Student: A tryptophan stands out in a loop of our target, a PadR family transcriptional regulator from Gemmatimonadota. How does the starting nanobody meet it?

Target: MKPHWFFILLSVSAAPRYGTAIQDDVRELSGGGVRLWPATLYGSIEQLVEQGWLEEVAEDKRPRGISGPERFYRATRAGRLALEREAARLDSLARVARTRLAVGGA

Nanobody: EVQLVESGGGLVQPGGSLRLSCAASGFTFRDYAMAWFRQAPGKEREFVAESYRRRRTYYGASVVGRFTMSRDDSKNTVYLQMNSLRAEDTAVYYCAAFDVESPYVSDIYWGQGTLVTVSS

Co-folded model of the target and the binder:
């Protein structure tokens, strides 16, 4: 999975999010290492929708109390499964890294 | 070697206009997103505008309706037309280039910046 796709899916995993909120979430979740400016952000959203991992939220399913021109996105079932697989892969890699970097008590 | 060279900065009165240019070299210009950022003293860099291929041009909320970005792929150049300038527009303006498939901050190319001062 592309790293910025992972952060986008992670951003929308708890609740539907609109574009600028996703942008802020990706910056924060990546520790500032990834930033999705509008063209890259919306291009990535289009790719994720085409992949079947992301979808736009229908008007009647928007979070309560939020209205206006903002388009909201959420992970599909396939997107959540892809996120879970990638999270498991990263967890496995982290364990290997810690084992190889383990320092004996010195 | 990638180079981004901004020009057109200067002193201008409130309500005035200024046009910035950024000449790019060392990469396949039409394949990169091109953007303008600005940084006022003591503040973080602020997004101003972005252009990528034939997609919609995007603007920061503080400049929308006043600034227009354009792109000339034949000259490897982007422009920022700044109208109705205000004192809060005073900043160093930076041209940036980045690959939309590799959105790491460490991979962004930056120009050296051009100073715009809006003062009576």
């Amino acid at each position: 999975m592309k790293p910025h796709w992972f952060f986008i899916l992670l951003s929308v995993s708890a609740a539907p999010r609109y574009g600028t909120a996703i942008q802020d979430d990706v910056r924060e979740l990546s520790g500032g290492g990834v930033r999705l400016w509008p063209a890259t952000l919306y291009g990535s959203i289009e790719q994720l929708v085409e992949q079947g991992w992301l979808e736009e939220v229908a008007e009647d399913k928007r979070p309560r109390g939020i209205s206006g021109p903002e388009r909201f996105y959420r992970a599909t079932r396939a997107g959540r499964l892809a996120l879970e697989r990638e999270a498991a892969r990263l967890d496995s890699l982290a364990r290997v890294a810690r084992t190889r970097l383990a320092v004996g008590g010195a | 070697e990638v180079q981004l060279v901004e020009s057109g900065g200067g002193l201008v009165q409130p309500g005035g206009s200024l046009r910035l240019s950024c000449a790019a070299s060392g990469f396949t210009f039409r394949d990169y997103a091109m953007a303008w950022f600005r940084q006022a003293p003591g503040k973080e860099r602020e997004f101003v505008a972005e252009s990528y291929r034939r997609r919609r041009t995007y603007y920061g909320a503080s400049v929308v309706g006043r600034f227009t970005m354009s792109r000339d792929d034949s000259k490897n150049t982007v422009y920022l037309q700044m109208n109705s300038l205000r004192a809060e527009d005073t900043a160093v303006y930076y041209c940036a280039a980045f690959d939309v498939e590799s959105p790491y901050v460490s991979d962004i190319y930056w120009g050296q910046g051009t100073l715009v001062t809006v003062s009576s």

Tutor: That is the target's W37, numbering each chain sequentially rather than by an antibody scheme. The binder's F37, F47, E50 and F98 gather around it, while CDR3 runs along the target's G33 to L36. All structures and effects on binding here are computed, not measured.

Student: The opening round is Y52->D + Y58->I in the binder's CDR2. Y52 grazes the target's A39, and Y58 rests on P38, A39 and Y42.

Tutor: The pair is predicted to be strongly deleterious, with no reliable pose. Losing aromatic cover over this helix may be costly, though neither mutation is isolated.

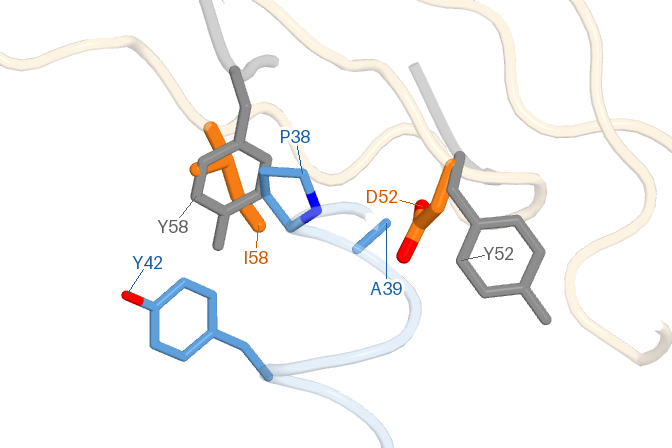
Y52->D + Y58->I near the target's P38, A39 and Y42, with old side chains gray, new ones orange and target residues blue. These views use one predicted model apiece and draw its polar contacts as dashes; the text counts only contacts that most of the models share.

Student: What about E50->I + E101->L? E50 touches the target's W37, P38 and A39, hydrogen bonding to the A39 backbone. E101 has a salt bridge to K2 and a hydrogen bond to Q47.

Tutor: It is far less likely to bind, by the model, which cannot place it confidently. Hydrocarbon side chains presumably cannot replace those polar links.

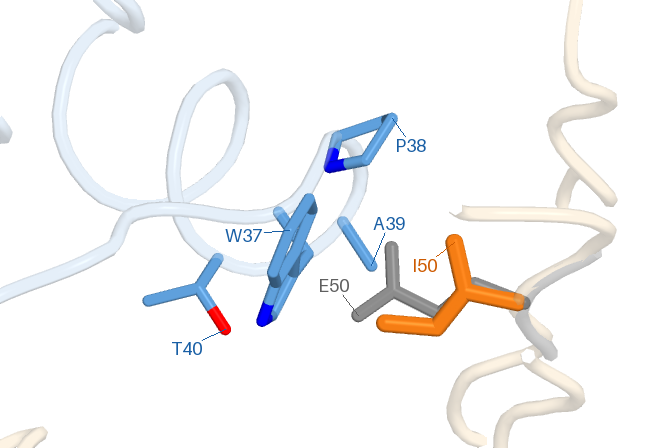
E50->I, overlaid on the earlier pose, near the target's W37 to T40.

Student: In CDR3, P103->R + V105->L? P103 contacts the target's H4 and L36, and V105 contacts G33 and R35. Their backbones hydrogen bond to R35 and G33, respectively.

Tutor: A much poorer predicted binder, without a dependable pose. Larger side chains may push the paired backbones apart.

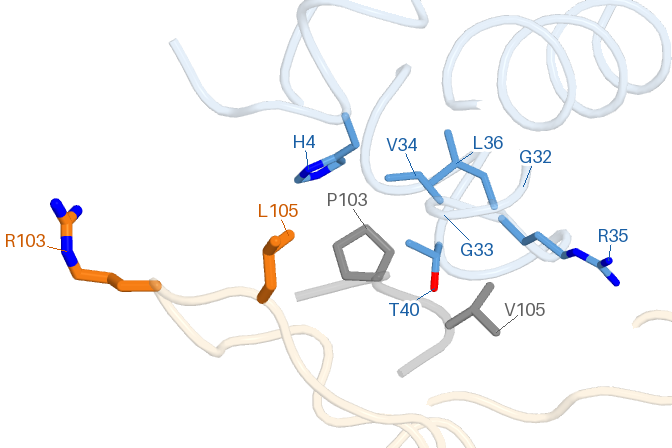
P103->R + V105->L, overlaid on the earlier pose, near the target's H4 and G32 to L36.

Student: E50->W + Y52->E alters both the binder's hydrogen bond to A39 and the tyrosine grazing that residue.

Tutor: It underperforms badly in silico, and its placement is uncertain. Tryptophan may crowd the target's W37, but either mutation could be responsible.

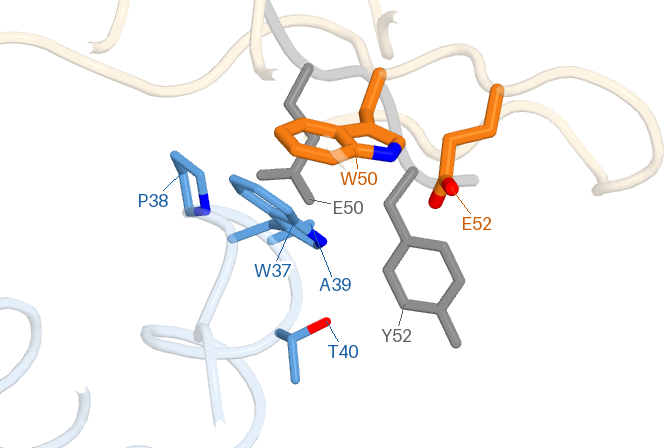
E50->W + Y52->E near the target's W37 to T40.

Student: And P103->G + Y104->W? The proline lies against the target's H4 and L36, the tyrosine against P3 and V34.

Tutor: This is predicted to bind more tightly and becomes the current lead. G103 keeps only the backbone bond to R35, W104 covers G33 as well as P3 and V34, and the binder's V100 leaves T40. A flexible glycine may let the larger ring settle, though the credit cannot be divided.

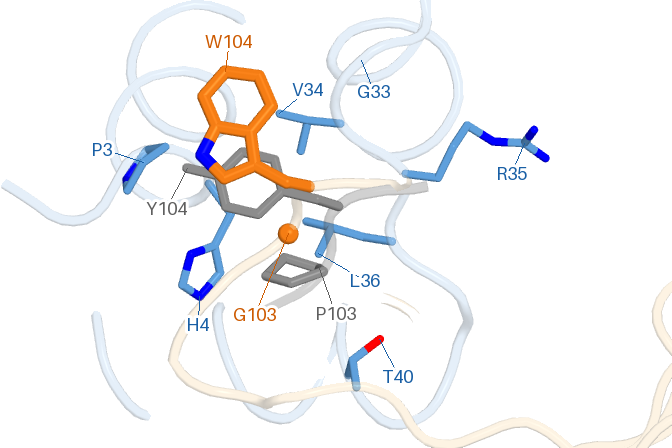
P103->G + Y104->W near the target's P3, H4 and G33 to L36.

Student: Then S102->Y + W104->L? S102 brushes the target's H4, and W104 spans P3, G33 and V34.

Tutor: Predicted binding is far weaker, and no convincing pose emerges. Leucine may cover too little of that patch, or tyrosine may not fit beside H4.

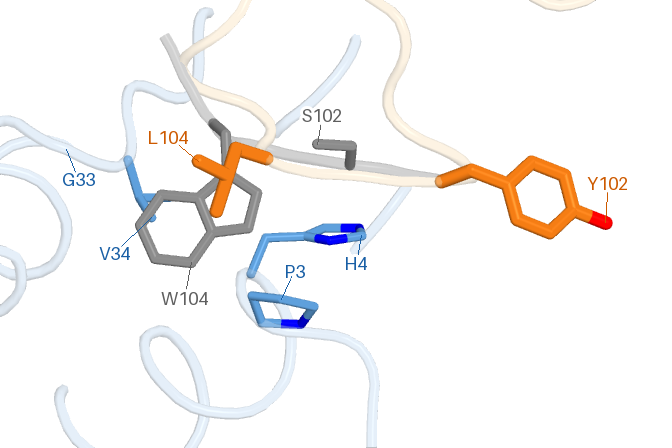
S102->Y + W104->L near the target's P3, H4, G33 and V34.

Student: Y52->R + S102->A changes residues that only skim the target, at A39 and H4.

Tutor: Even so, it is much less likely to bind, by the model, and has no trustworthy pose. Such light contacts don't explain the drop.

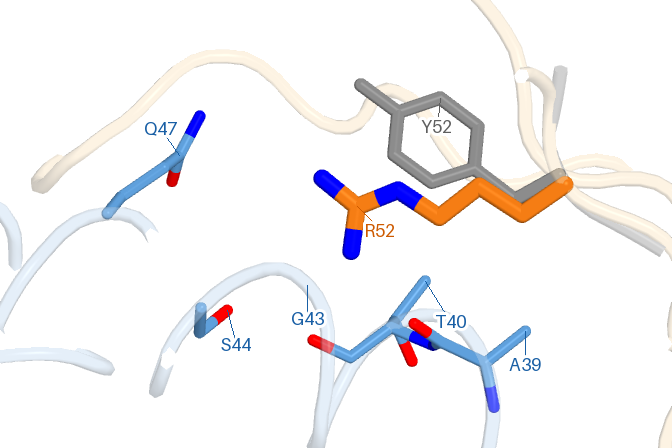
Y52->R, overlaid on the earlier pose, near the target's A39, T40, G43, S44 and Q47.

Student: How about V105->A alone? The valine touches the target's G33 and R35, with a backbone bond to G33.

Tutor: That is a poorer predicted binder. Alanine keeps the bond and the R35 contact but loses packing on G33. The binder's E50 also loses hydrogen bonds to T40, and F98 its contact there, suggesting a shift across the interface.

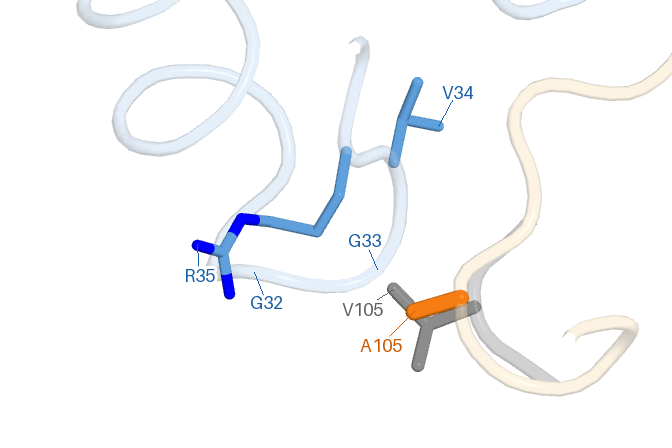
V105->A near the target's G32 to R35.

Student: And Y58->W + V105->A, which also replaces the tyrosine on the target's P38, A39 and Y42?

Tutor: It outperforms the current lead in silico, and both mutations are kept. W58 lies on P38 and Y42, while A105 retains the backbone bond. The binder's Y52 and V100 now pack on A39, and E50 trades W37 and its T40 bonds for P38. Since V105->A alone was unfavorable, the broader ring at 58 probably drives the gain, at least alongside alanine.

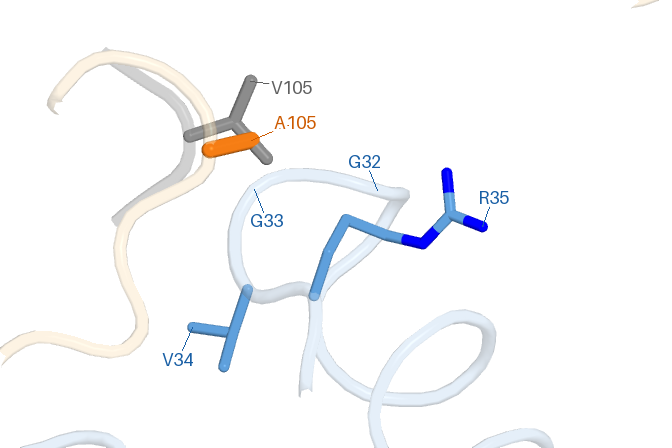
V105->A, from the paired mutation, near the target's G32 to R35.

Student: Next is F98->Y + D99->I. F98 leans on the target's W37, and D99 hardly reaches T40.

Tutor: The combination is predicted to be strongly deleterious. Both positions touch what they did before, so the contacts offer no explanation.

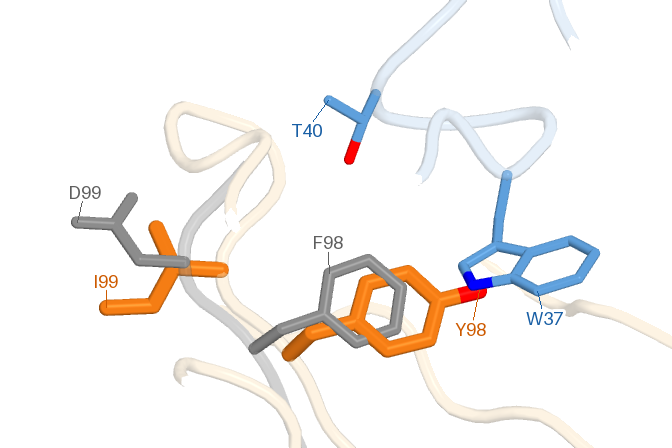
F98->Y + D99->I near the target's W37 and T40.

Student: G103->Q? The glycine's contact is its backbone bond to the target's R35.

Tutor: It is predicted to bind far more weakly, with no settled pose. This position may need glycine's small size or backbone freedom.

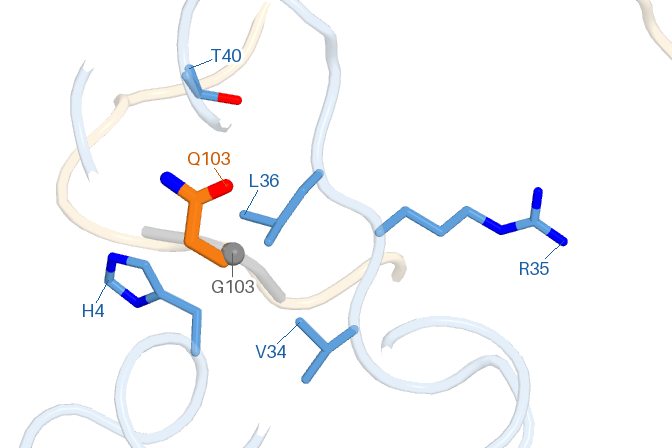
G103->Q near the target's H4, V34 to L36, and T40.

Student: G103->P + W104->Y restores the starting residues, where the binder now bonds to R35 and covers P3 and V34.

Tutor: It underperforms the current lead by a wide margin in silico. P103 keeps the bond and adds H4, L36 and T40, while Y104 still covers P3 and V34. Extra contacts need not help; glycine with tryptophan probably fits this loop better.

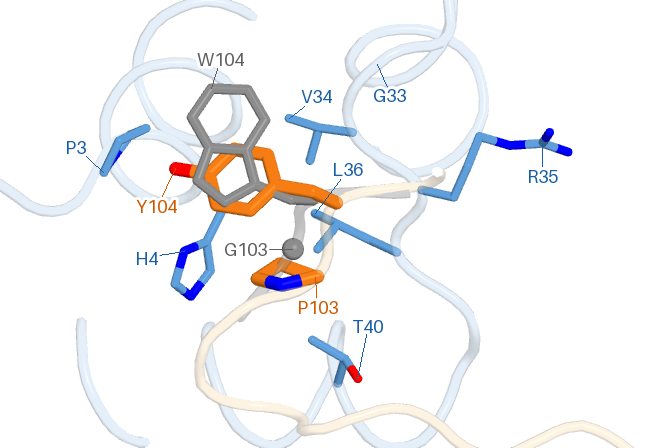
G103->P + W104->Y near the target's P3, H4, G33 to L36, and T40.

Student: What of Y52->I, now that the tyrosine packs on the target's A39?

Tutor: A far poorer predicted binder. Isoleucine still touches A39, but the binder's E50 and W58 shift their contacts, V100 leaves A39, and E101 loses its bond to Q47. The tyrosine may help position its neighbors, which would fit the earlier replacements too.

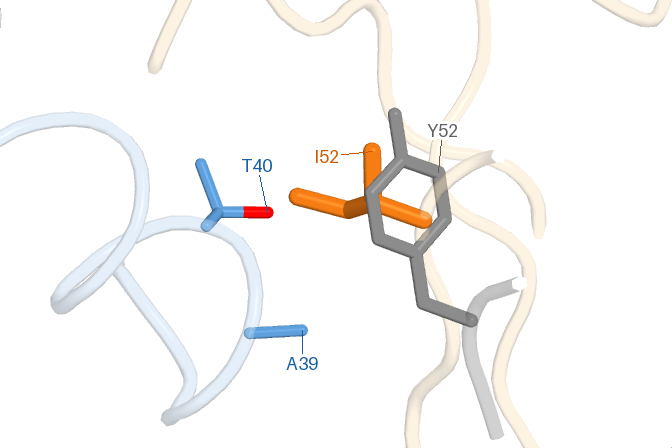
Y52->I near the target's A39 and T40.

Student: And E101->L by itself, replacing the partner of the target's K2 and Q47?

Tutor: By the model, it is far less likely to bind, and the pose becomes unreliable. Leucine offers neither a salt bridge nor a side-chain hydrogen bond, so those links probably anchor CDR3.

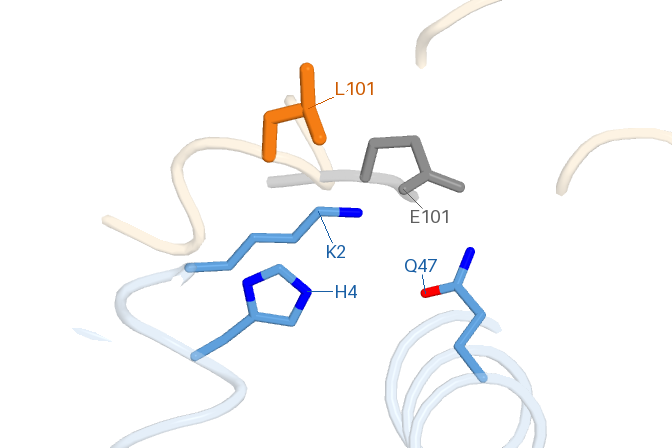
E101->L near the target's K2, H4 and Q47.

Student: V100->I adds a carbon to the valine resting on the target's A39.

Tutor: That is predicted to be strongly deleterious. I100 sits on T40 instead and makes a backbone hydrogen bond to H4, while the binder's Y52 loses A39. Even this little extra bulk may disturb the fit against the helix.

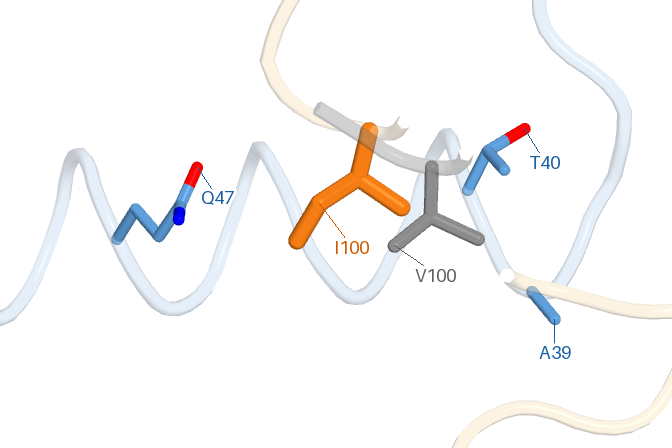
V100->I near the target's A39, T40 and Q47.

Student: What does F98->Y do on its own, at the ring against the target's W37?

Tutor: It is predicted to be beneficial and joins the current lead. Y98 still packs on W37, and no new contact explains the gain. This points to D99->I as the problem in the earlier pair.

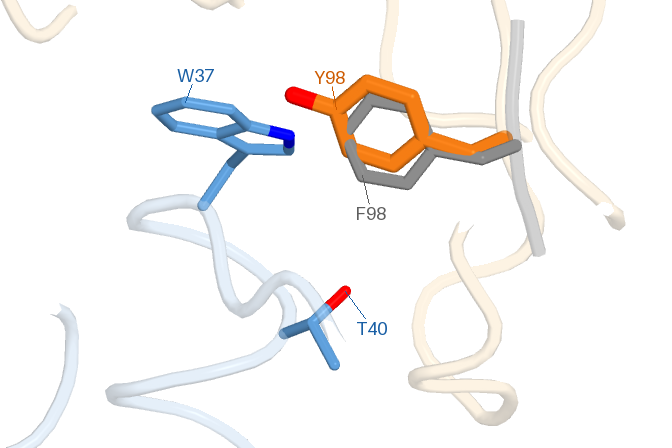
F98->Y near the target's W37 and T40.

Student: D99->T + G103->I? D99 is just within reach of the target's T40, and G103 has its backbone bond to R35.

Tutor: It is predicted to bind much more weakly. T99 gains a backbone hydrogen bond to T40, and I103 keeps its bond while adding P3, H4 and L36, but the binder's A105 loses R35. Bulk at 103 may distort the loop, though losing the aspartate could also matter.

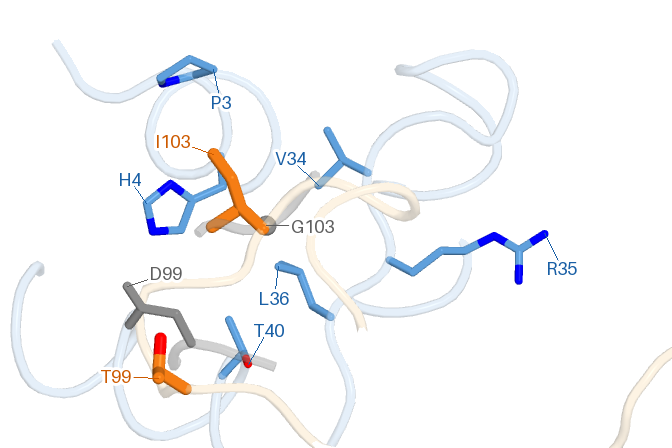
D99->T + G103->I near the target's P3, H4, V34 to L36, and T40.

Student: R55->Y + G103->Y? R55 forms a salt bridge with the target's E46, and G103 pairs with the R35 backbone.

Tutor: This underperforms heavily in silico. Y55 finds no stable partner, Y103 keeps the backbone bond and reaches P3, H4 and V34, and the binder's E101 loses Q47. The missing salt bridge and the added bulk could both contribute.

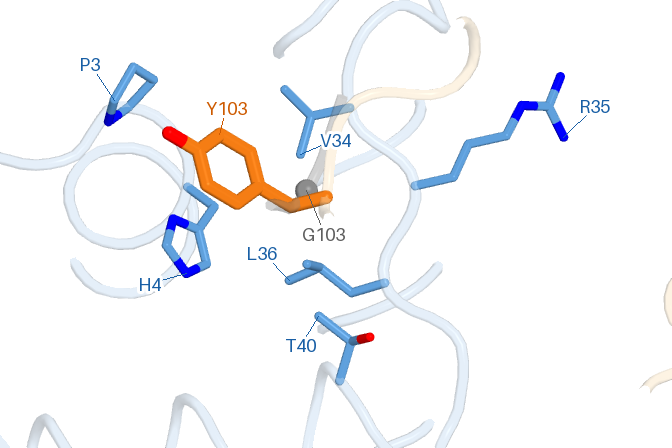
G103->Y near the target's P3, H4, V34 to L36, and T40.

Student: Which design comes out best overall?

Tutor: The one carrying Y58->W + F98->Y + P103->G + Y104->W + V105->A. It is a far better predicted binder than the start, with a confidently modelled interface.

Final nanobody: EVQLVESGGGLVQPGGSLRLSCAASGFTFRDYAMAWFRQAPGKEREFVAESYRRRRTWYGASVVGRFTMSRDDSKNTVYLQMNSLRAEDTAVYYCAAYDVESGWASDIYWGQGTLVTVSS

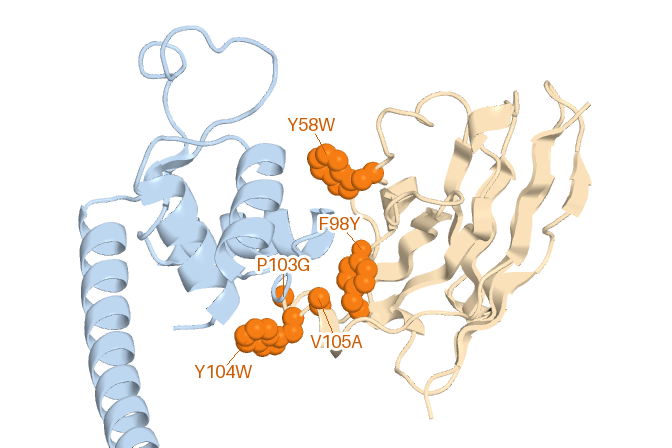
The final complex, with the target pale blue, the binder pale orange and side chains that differ from the start as orange spheres.

Student: So what does this target want from a binder?

Tutor: The predictions favor aromatic rings on its nonpolar patches: the binder's F37, F47 and Y98 around W37, W58 on P38 and Y42, and W104 on P3 and V34. They favor keeping Y52 and a compact V100 against A39.

The binder's polar anchors are E101 for K2 and Q47, E50 for the A39 backbone, and R55 for E46, although only E101 is tested alone. Its G103 and A105 pair backbone to backbone with the target's R35 and G33, with alanine favored only in company with W58.

The predictions argue against making those anchors nonpolar, enlarging 100 or 103, or replacing Y52 or, more tentatively, D99. A side chain that adds contacts can still leave a poorer predicted binder.